The starting design was a nanobody (VHH) that sat against a mostly helical face of an ACT domain-containing protein from Pseudomonadota. All structures and binding effects described here were computed, not measured.

Target sequence: MPAISNLPTLLAAMAPVLRPGVFVFCEMPELDGPTLAELSPVVVVQEGEAVTVVVSQDVAVAHGLTFGPAMRMISLTVHSALEAVGLTAAFATALAEAGVGANVVAGSRHDHIFVPEHQAEEAMTALKALQARSRG

Starting nanobody: QVQLAETGGGLVQPGGARTLSCAASESILGILIMGWYRQAPGKPRELVAEIWSFGVKNYGDSLKGRFTISRDNAANTVNLQMNNLAPEDTALYYCNAFKITPKGPGEYWGQGTQVTVSS

Backbone model:
Amino acid sequence: MPAISNLPTLLAAMAPVLRPGVFVFCEMPELDGPTLAELSPVVVVQEGEAVTVVVSQDVAVAHGLTFGPAMRMISLTVHSALEAVGLTAAFATALAEAGVGANVVAGSRHDHIFVPEHQAEEAMTALKALQARSRG
Amino acid sequence: QVQLAETGGGLVQPGGARTLSCAASESILGILIMGWYRQAPGKPRELVAEIWSFGVKNYGDSLKGRFTISRDNAANTVNLQMNNLAPEDTALYYCNAFKITPKGPGEYWGQGTQVTVSS
């Protein structure tokens, strides 16, 4: 499927999915190949002074990592073009209006949003309402 | 509860212009999307134009280029400038607001204002 860049089409098709599992953000001073394989992070960010990994909470506990608050992962299943304008602003603003903290990671095909575990239901409600309004 | 009041409707000759205005009972700065819809007799309601709080505008497919939506934050209104009107633009025009709060989403409609383009 070709990537979509038109905002109304993106919103109508964005189809948020609440992924199973609980994720946490961890800061590590370094990350080597064997540790990367063991952690299987869904996100890795090299920040210069440290490495941020997003891993399942179970994995973080099993490896004795210090981590932040429990998060849930929401994926927008629409294939959005990286140069598309307005999609991130639309869902981030909707989540902010709902009182939900959003931590967005853009993939080459889909956007992913990490939200506090206790706000996952509110986040899904806001995103589904945004999609429903855009369809009709 | 957001209350919306449309003004600016009436009779207009073909090729004419008209501006519709929608006043909101609360600050439009807290409303994620405001817009205009229209419904002609026997037809479904259709999007004319919408404007997001962050400035993005969208228009119905058949209306691009003739209609312009804008926000007037000082007047607390959302306005629809309609140019080169034709009989097929005859419809009841509704203001719409879509708001999200921590308590959930809400959608609000005005009573509508009639625009009639003489044939």
């Amino acid at each position: 499927m070709p990537a979509i860049s038109n905002l109304p089409t993106l919103l109508a098709a964005m189809a948020p999915v609440l992924r199973p599992g609980v994720f946490v953000f961890c800061e590590m001073p370094e990350l080597d190949g064997p540790t990367l394989a063991e952690l299987s992070p869904v996100v890795v960010v090299q920040e210069g002074e440290a490495v941020t990994v997003v891993v399942s909470q179970d994995v973080a506990v099993a490896h004795g990592l210090t981590f932040g608050p429990a998060m849930r992962m929401i994926s927008l299943t629409v294939h959005s073009a990286l140069e598309a304008v307005g999609l991130t602003a639309a869902f981030a603003t909707a989540l902010a209006e709902a009182g939900v903290g959003a931590n967005v990671v853009a993939g080459s095909r889909h956007d992913h949003i990490f939200v506090p575990e206790h706000q996952a239901e509110e986040a899904m409600t806001a995103l589904k309402a945004l999609q429903a309004r855009s369809r009709g | 509860q957001v209350q919306l009041a449309e003004t600016g409707g009436g009779l207009v000759q073909p090729g004419g212009a008209r501006t519709l205005s929608c006043a909101a009972s609360e600050s439009i700065l807290g409303i994620l999307i405001m817009g205009w819809y229209r419904q002609a007799p026997g037809k479904p309601r259709e999007l004319v134009a919408e404007i997001w709080s962050f400035g993005v505008k969208n228009y119905g497919d058949s209306l691009k280029g003739r209609f312009t939506i804008s926000r007037d934050n000082a007047a607390n209104t959302v306005n629809l400038q309609m140019n080169n009107l034709a009989p097929e633009d005859t419809a009841l025009y509704y203001c719409n607001a879509f708001k999200i709060t921590p308590k959930g989403p809400g959608e609000y409609w005005g009573q509508g204002t009639q625009v009639t383009v003489s044939s």

Residues are numbered sequentially along each chain, without an antibody scheme. The target's Arg133 formed a salt bridge with binder Glu50 and a hydrogen bond with binder Asn96, while the binder's Ile33 and Phe98 lay against it. Leu32 in CDR1, Trp52 and Phe54 in CDR2, and Ile100 in CDR3 covered the alanine-rich target helix running from Ala89 to Ala98.

The first candidate combined Val56→Tyr in CDR2 with Thr101→Ser in CDR3 and ranked higher than the start. Valine had only grazed target Leu7, whereas the larger tyrosine packed against it, although binder Asn58 loosened from target Pro8. Position 101 stayed peripheral, making the new ring the likelier cause. Both mutations passed into the running best.

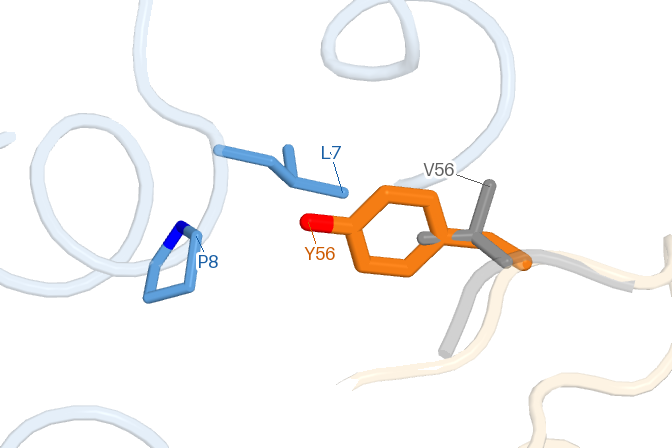
Val56→Tyr beside target Leu7 and Pro8, with the old side chain gray, the new one orange and target residues blue. Here and below, any dashes link polar atoms that lie close in one sampled model; some don't hold up in repeat predictions, and the text doesn't count them.

With Asn58→Leu in CDR2 and Ser101→His, predicted affinity was lower. Leucine rested on target Pro8, and histidine remained marginal. CDR3 slackened, however, as Phe98, Ile100 and Pro105 lost their packing with target Leu130, Ala126 and Thr125, respectively. Those losses may have outweighed the gain, and the pair was dropped.

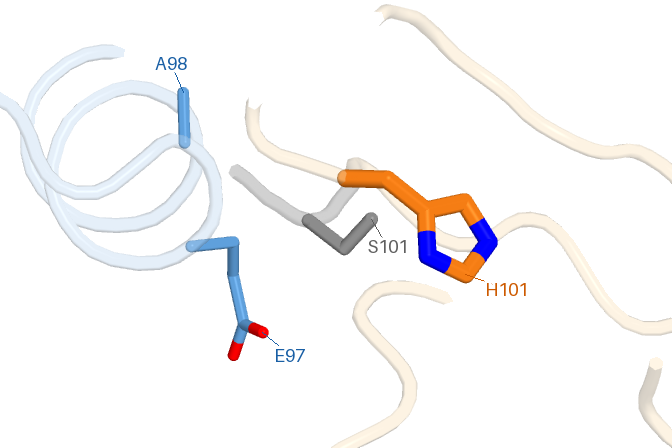
Ser101→His near target Glu97 and Ala98.

Ile33→Leu in CDR1 and Ile100→Leu in CDR3 were computed to be unfavorable together. Position 33 still lay against target Arg133, which gained a salt bridge to binder Glu107. Leu100 kept target Ala94 and Ala126 but gave up Glu97 and Ala98, suggesting that isoleucine's branching fitted this end of the helix better.

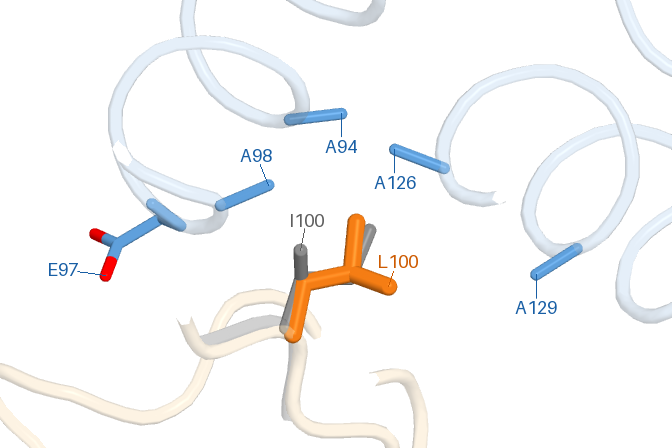
Ile100→Leu among target Ala94, Glu97, Ala98 and Ala126.

Pairing Glu50→Lys in CDR2 with Ile100→Leu gave a candidate that ranked far lower. No reliable binding arrangement emerged. Glu50 had formed the salt bridge to target Arg133, so lysine presumably replaced an attraction with repulsion between two positive charges.

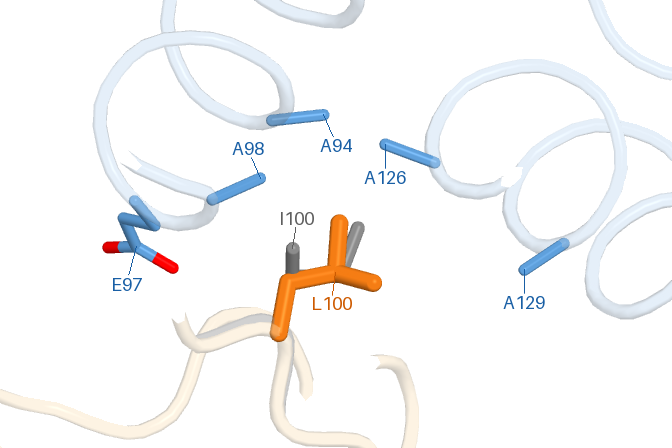
Ile100→Leu with target Ala94, Glu97, Ala98, Ala126 and Ala129.

Predicted affinity was much lower for Ser53→Thr in CDR2 with Phe98→Ala in CDR3, and the nanobody could not be placed with confidence. Ser53 had merely brushed target Thr93, but Phe98 had covered target Ala129, Leu130 and Arg133. A methyl group cannot fill the space of that ring, which was probably the larger problem.

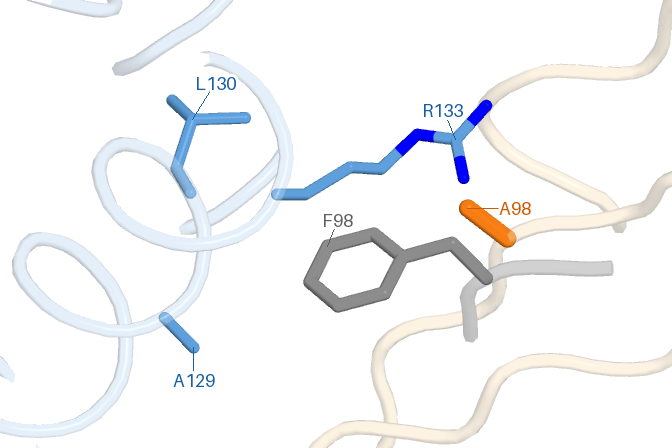
Phe98→Ala beside target Ala129, Leu130 and Arg133.

A candidate carrying Phe54→Tyr and Phe98→Glu also ranked far lower, again without a dependable pose. Tyrosine added a hydroxyl to the ring that had lain on target Ala89, Ala90 and Thr93. Glutamate put a charge where Phe98 had met a largely nonpolar surface, plausibly a costly exchange even with target Arg133 nearby.

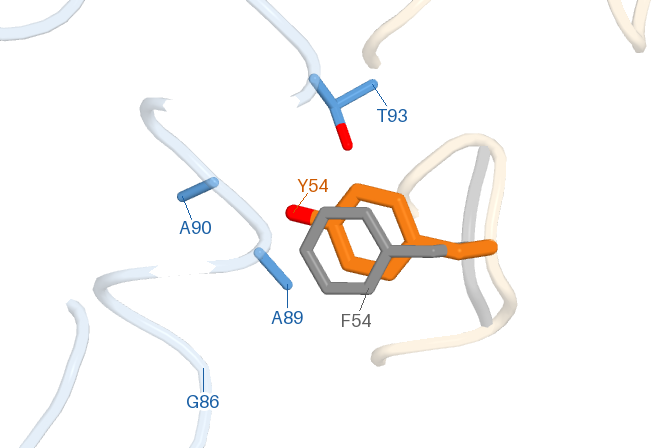
Phe54→Tyr, laid onto the earlier design's pose, near target Ala89, Ala90 and Thr93.

Ile33→Phe with Phe54→Leu was computed to be strongly unfavorable. Phe33 reached target Leu130 as well as Arg133, and that arginine gained polar contacts from binder Tyr37 and Glu107. Yet Leu54 held only target Ala89, binder Trp52 lost target Leu130, and binder Leu32 lost target Ala94. The bulkier residue at 33 may have displaced its neighbors while the smaller one at 54 uncovered the helix.

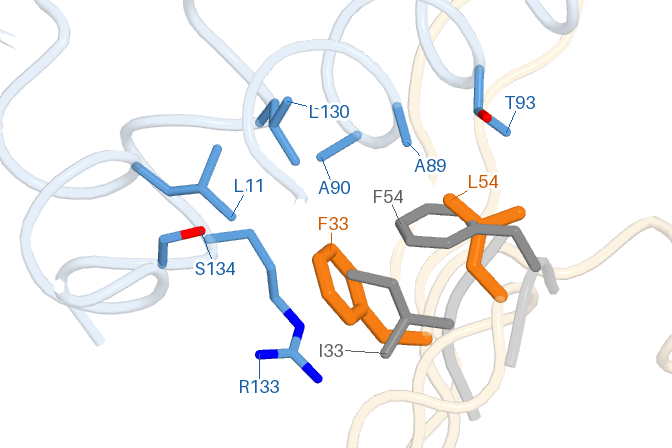
Phe54→Leu and Ile33→Phe with target Ala89, Ala90, Thr93, Leu130 and Arg133.

Phe54→Gln plus Ile100→Leu ranked lower than the running best. The polar glutamine only skimmed target Ala89, Ala90 and Thr93, where the ring had sat closely. Leu100 again lacked isoleucine's packing with target Glu97 and Ala98, so either mutation could have contributed.

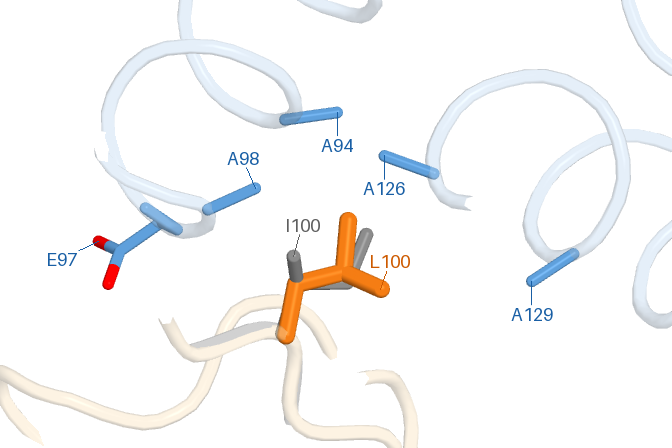
Ile100→Leu shown with target Ala94, Glu97, Ala98 and Ala126.

The CDR1 mutations Leu32→Ser and Ile33→Val gave much lower predicted affinity. Serine traded leucine's packing on target Thr93 and Ala94 for a hydrogen bond to target Glu97. Valine still touched target Arg133, while binder Ile100 lost target Ala126. A hydrogen bond that competes with water was probably poor compensation for the missing nonpolar contact.

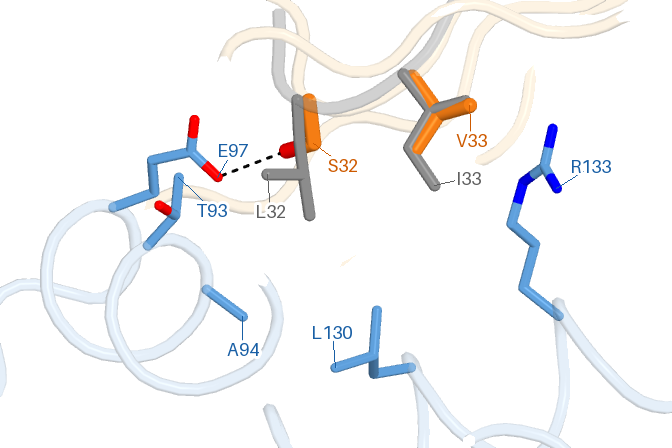
Leu32→Ser and Ile33→Val near target Thr93, Ala94, Glu97 and Arg133.

In CDR2, Phe54→Ile and Tyr56→Asp produced a candidate that ranked far lower. Isoleucine retained target Ala89 but not Ala90 or Thr93, and the short, charged aspartate hardly reached target Leu7. Both mutations removed a ring from a mostly nonpolar patch, a likely reason for the drop. The first candidate remained the running best.

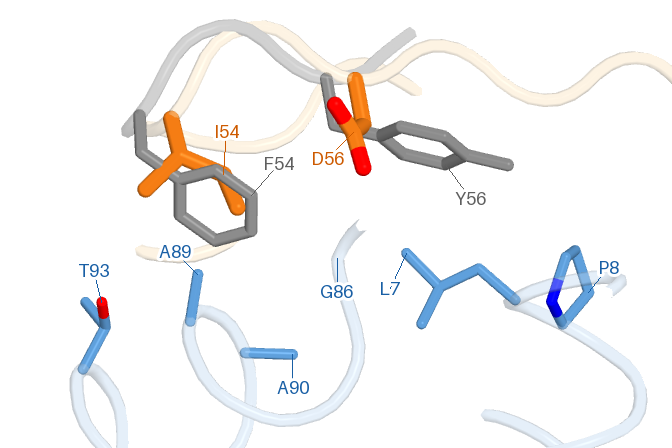
Phe54→Ile and Tyr56→Asp with target Leu7, Ala89, Ala90 and Thr93.

Leu32→Ile with Trp52→Tyr was computed to be favorable. Ile32 kept leucine's contacts with target Thr93 and Ala94. Tyr52 held target Leu11, released Ala90 and Leu130, and picked up Leu7, while binder Tyr56 and Asn58 settled against target Pro8. The smaller ring may have let CDR2 sit closer to the target's N-terminal segment, though CDR3 lost some packing. Both mutations were carried forward.

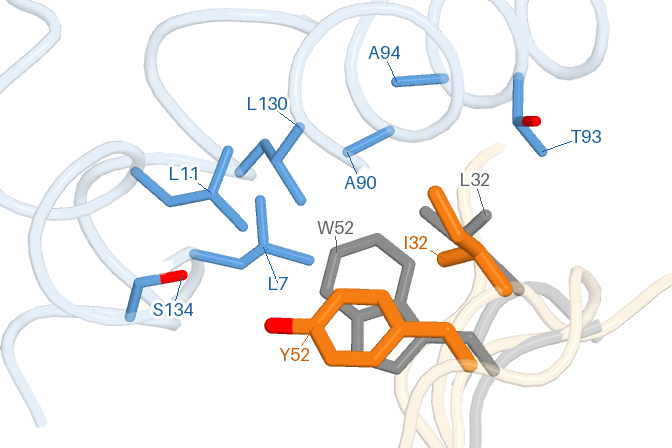
Leu32→Ile and Trp52→Tyr among target Leu7, Leu11, Ala90, Thr93, Ala94 and Leu130.

Leu29→Val in CDR1 and Asn58→Tyr in CDR2 gave higher predicted affinity. Position 29 scarcely met target Glu97 before or after. Asn58 had packed only on target Pro8, whereas Tyr58 also reached target Asn6, and binder Tyr56 came off the proline. Aromatic rings stack well on proline, which may explain the gain. This candidate became the running best.

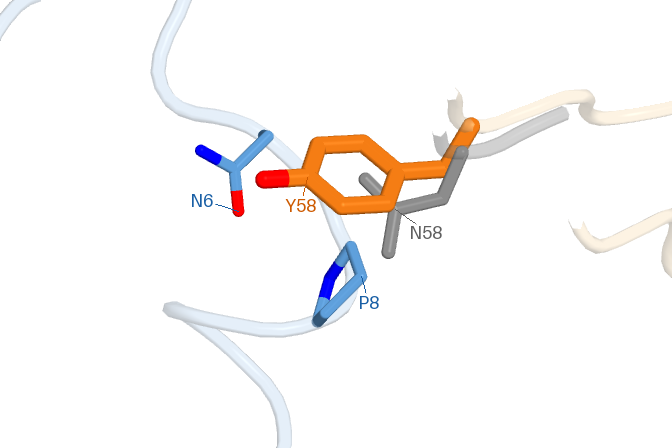
Asn58→Tyr beside target Asn6 and Pro8.

The candidate with Tyr52→Trp and, in CDR3, Pro102→Arg ranked lower. Tryptophan added target Ala90 and Leu130 to tyrosine's contacts, but binder Phe54 lost its hold on target Leu7. Arg102 exchanged packing on target Ala98 for Gly99 and made a backbone-to-backbone hydrogen bond with target Glu97. These contacts did not clearly explain the decline.

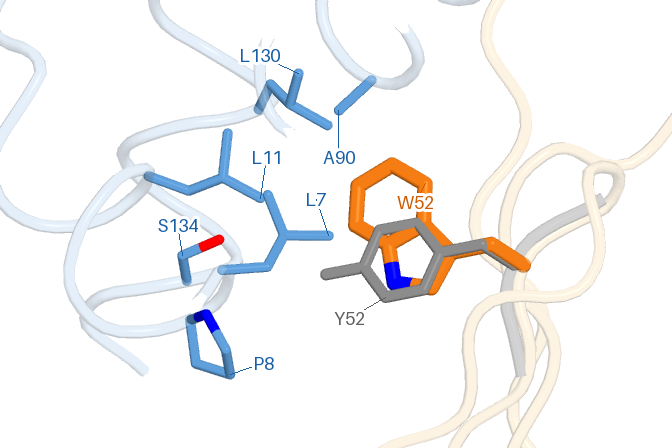
Tyr52→Trp with target Leu7, Leu11, Ala90 and Leu130.

Phe54→Val and Phe98→Glu together were computed to be highly unfavorable, leaving the binding mode uncertain. In the running best, Phe54 lay on target Leu7, Ala89 and Ala90, and Phe98 on target Ala129, Leu130 and Arg133. Neither a small valine nor a charged glutamate seemed likely to replace such broad aromatic surfaces.

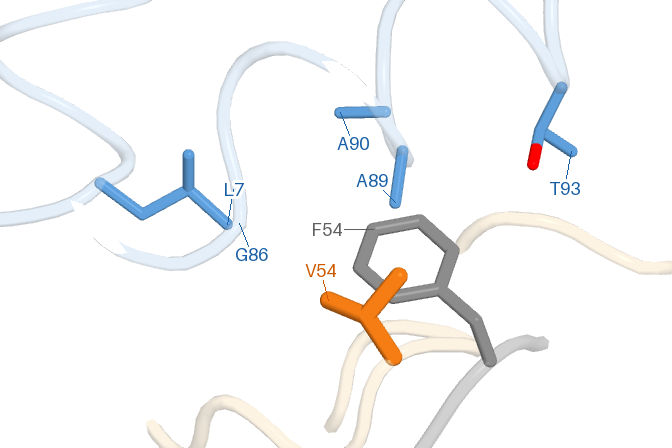
Phe54→Val near target Leu7, Ala89 and Ala90.

For Ile32→Pro in CDR1 with Pro105→Phe in CDR3, predicted affinity was far lower. Pro32 lost the packing on target Thr93 and Ala94 and made only glancing contact with the helix. Phe105 kept target Ala129 and added Thr125. The lost packing, or proline's constraint on the CDR1 backbone, may have outweighed that addition.

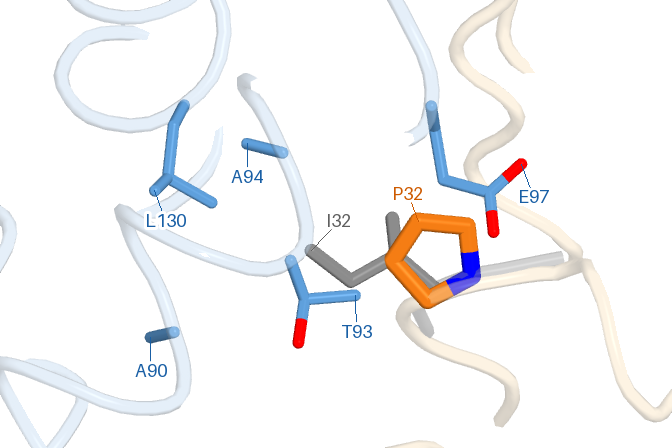
Ile32→Pro beside target Thr93, Ala94 and Glu97.

Ile32→Leu combined with Tyr56→Ala ranked far lower. Leucine preserved the contacts with target Thr93 and Ala94, and CDR3 regained some packing. By this stage, however, Tyr56 had been hydrogen bonding to the backbone of target Leu7 and resting on target Leu7 and Val85. Alanine made no lasting contact, which pointed to position 56 as the main cost.

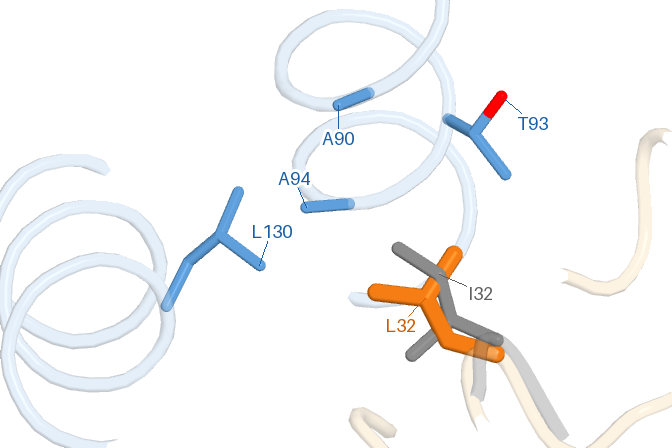
Ile32→Leu with target Ala90, Thr93, Ala94 and Leu130.

Ile32→Pro alongside Tyr52→Arg was computed to be very unfavorable, and no trustworthy complex resulted. Proline replaced the side chain that had covered target Thr93 and Ala94. Arginine brought a charge to the position facing target Leu7 and Leu11, which offer nothing to balance it. Either could have disrupted the fit.

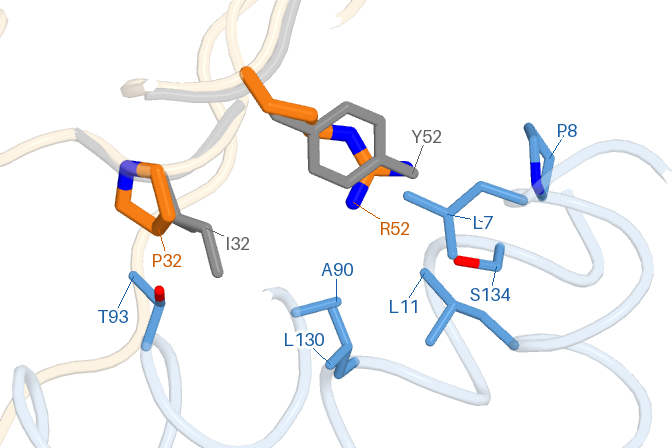
Tyr52→Arg and Ile32→Pro, laid onto the earlier design's pose, near target Leu7, Leu11 and Thr93.

With Tyr56→Leu and Pro102→Met, predicted affinity was lower. Leucine kept target Val85 but lost both the packing and the hydrogen bond with target Leu7. Met102 retained target Ala98, adding Gly99 and a backbone hydrogen bond to Glu97. Those additions apparently did not make up for tyrosine's ring and hydroxyl, and neither mutation was kept.

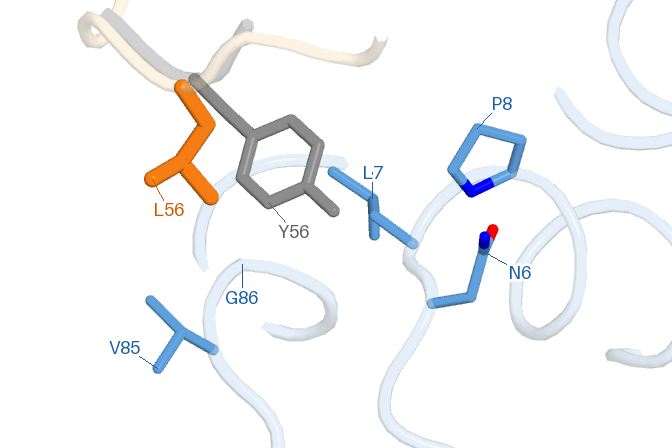
Tyr56→Leu beside target Leu7 and Val85.

The best design overall carried Leu29→Val, Leu32→Ile, Trp52→Tyr, Val56→Tyr, Asn58→Tyr and Thr101→Ser. It ranked far higher than the start, and its interface was predicted with confidence.

Final nanobody: QVQLAETGGGLVQPGGARTLSCAASESIVGIIIMGWYRQAPGKPRELVAEIYSFGYKYYGDSLKGRFTISRDNAANTVNLQMNNLAPEDTALYYCNAFKISPKGPGEYWGQGTQVTVSS

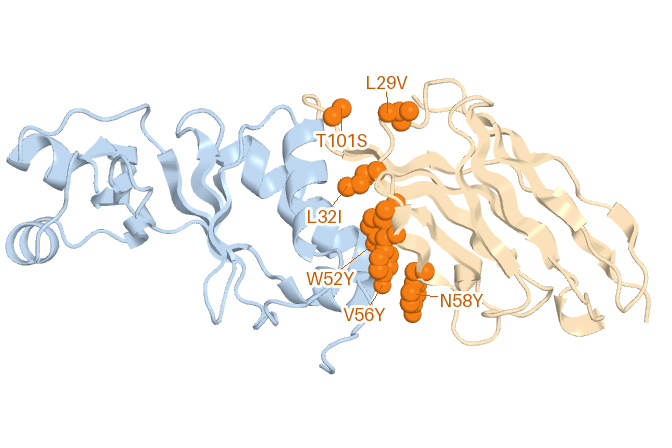
The final complex, with the target pale blue, the binder pale orange and side chains that differ from the start as orange spheres.

The predictions favored a binder that covered the target's nonpolar helical surface while surrounding its Arg133. That meant an acidic Glu50 and a hydrogen-bonding Asn96 on the binder, with Ile33 and the aromatic Phe98 packed alongside the arginine. The alanine-rich helix was best served by isoleucines at binder positions 32 and 100 and phenylalanine at 54. Tyrosines at binder positions 52, 56 and 58 suited the target's Asn6, Leu7, Pro8 and Leu11, with Tyr56 also supplying a hydrogen bond to the backbone. Binder positions 29 and 101 made little contact.

The predictions disfavored positive charge at binder positions 50 and 52, loss of the rings at 54, 56 and 98, serine or proline at 32, and leucine at 100. Extra contacts from positions 102 and 105 did not rescue candidates that lost packing elsewhere. Because mutations always came in pairs, these preferences for single positions remained inferences.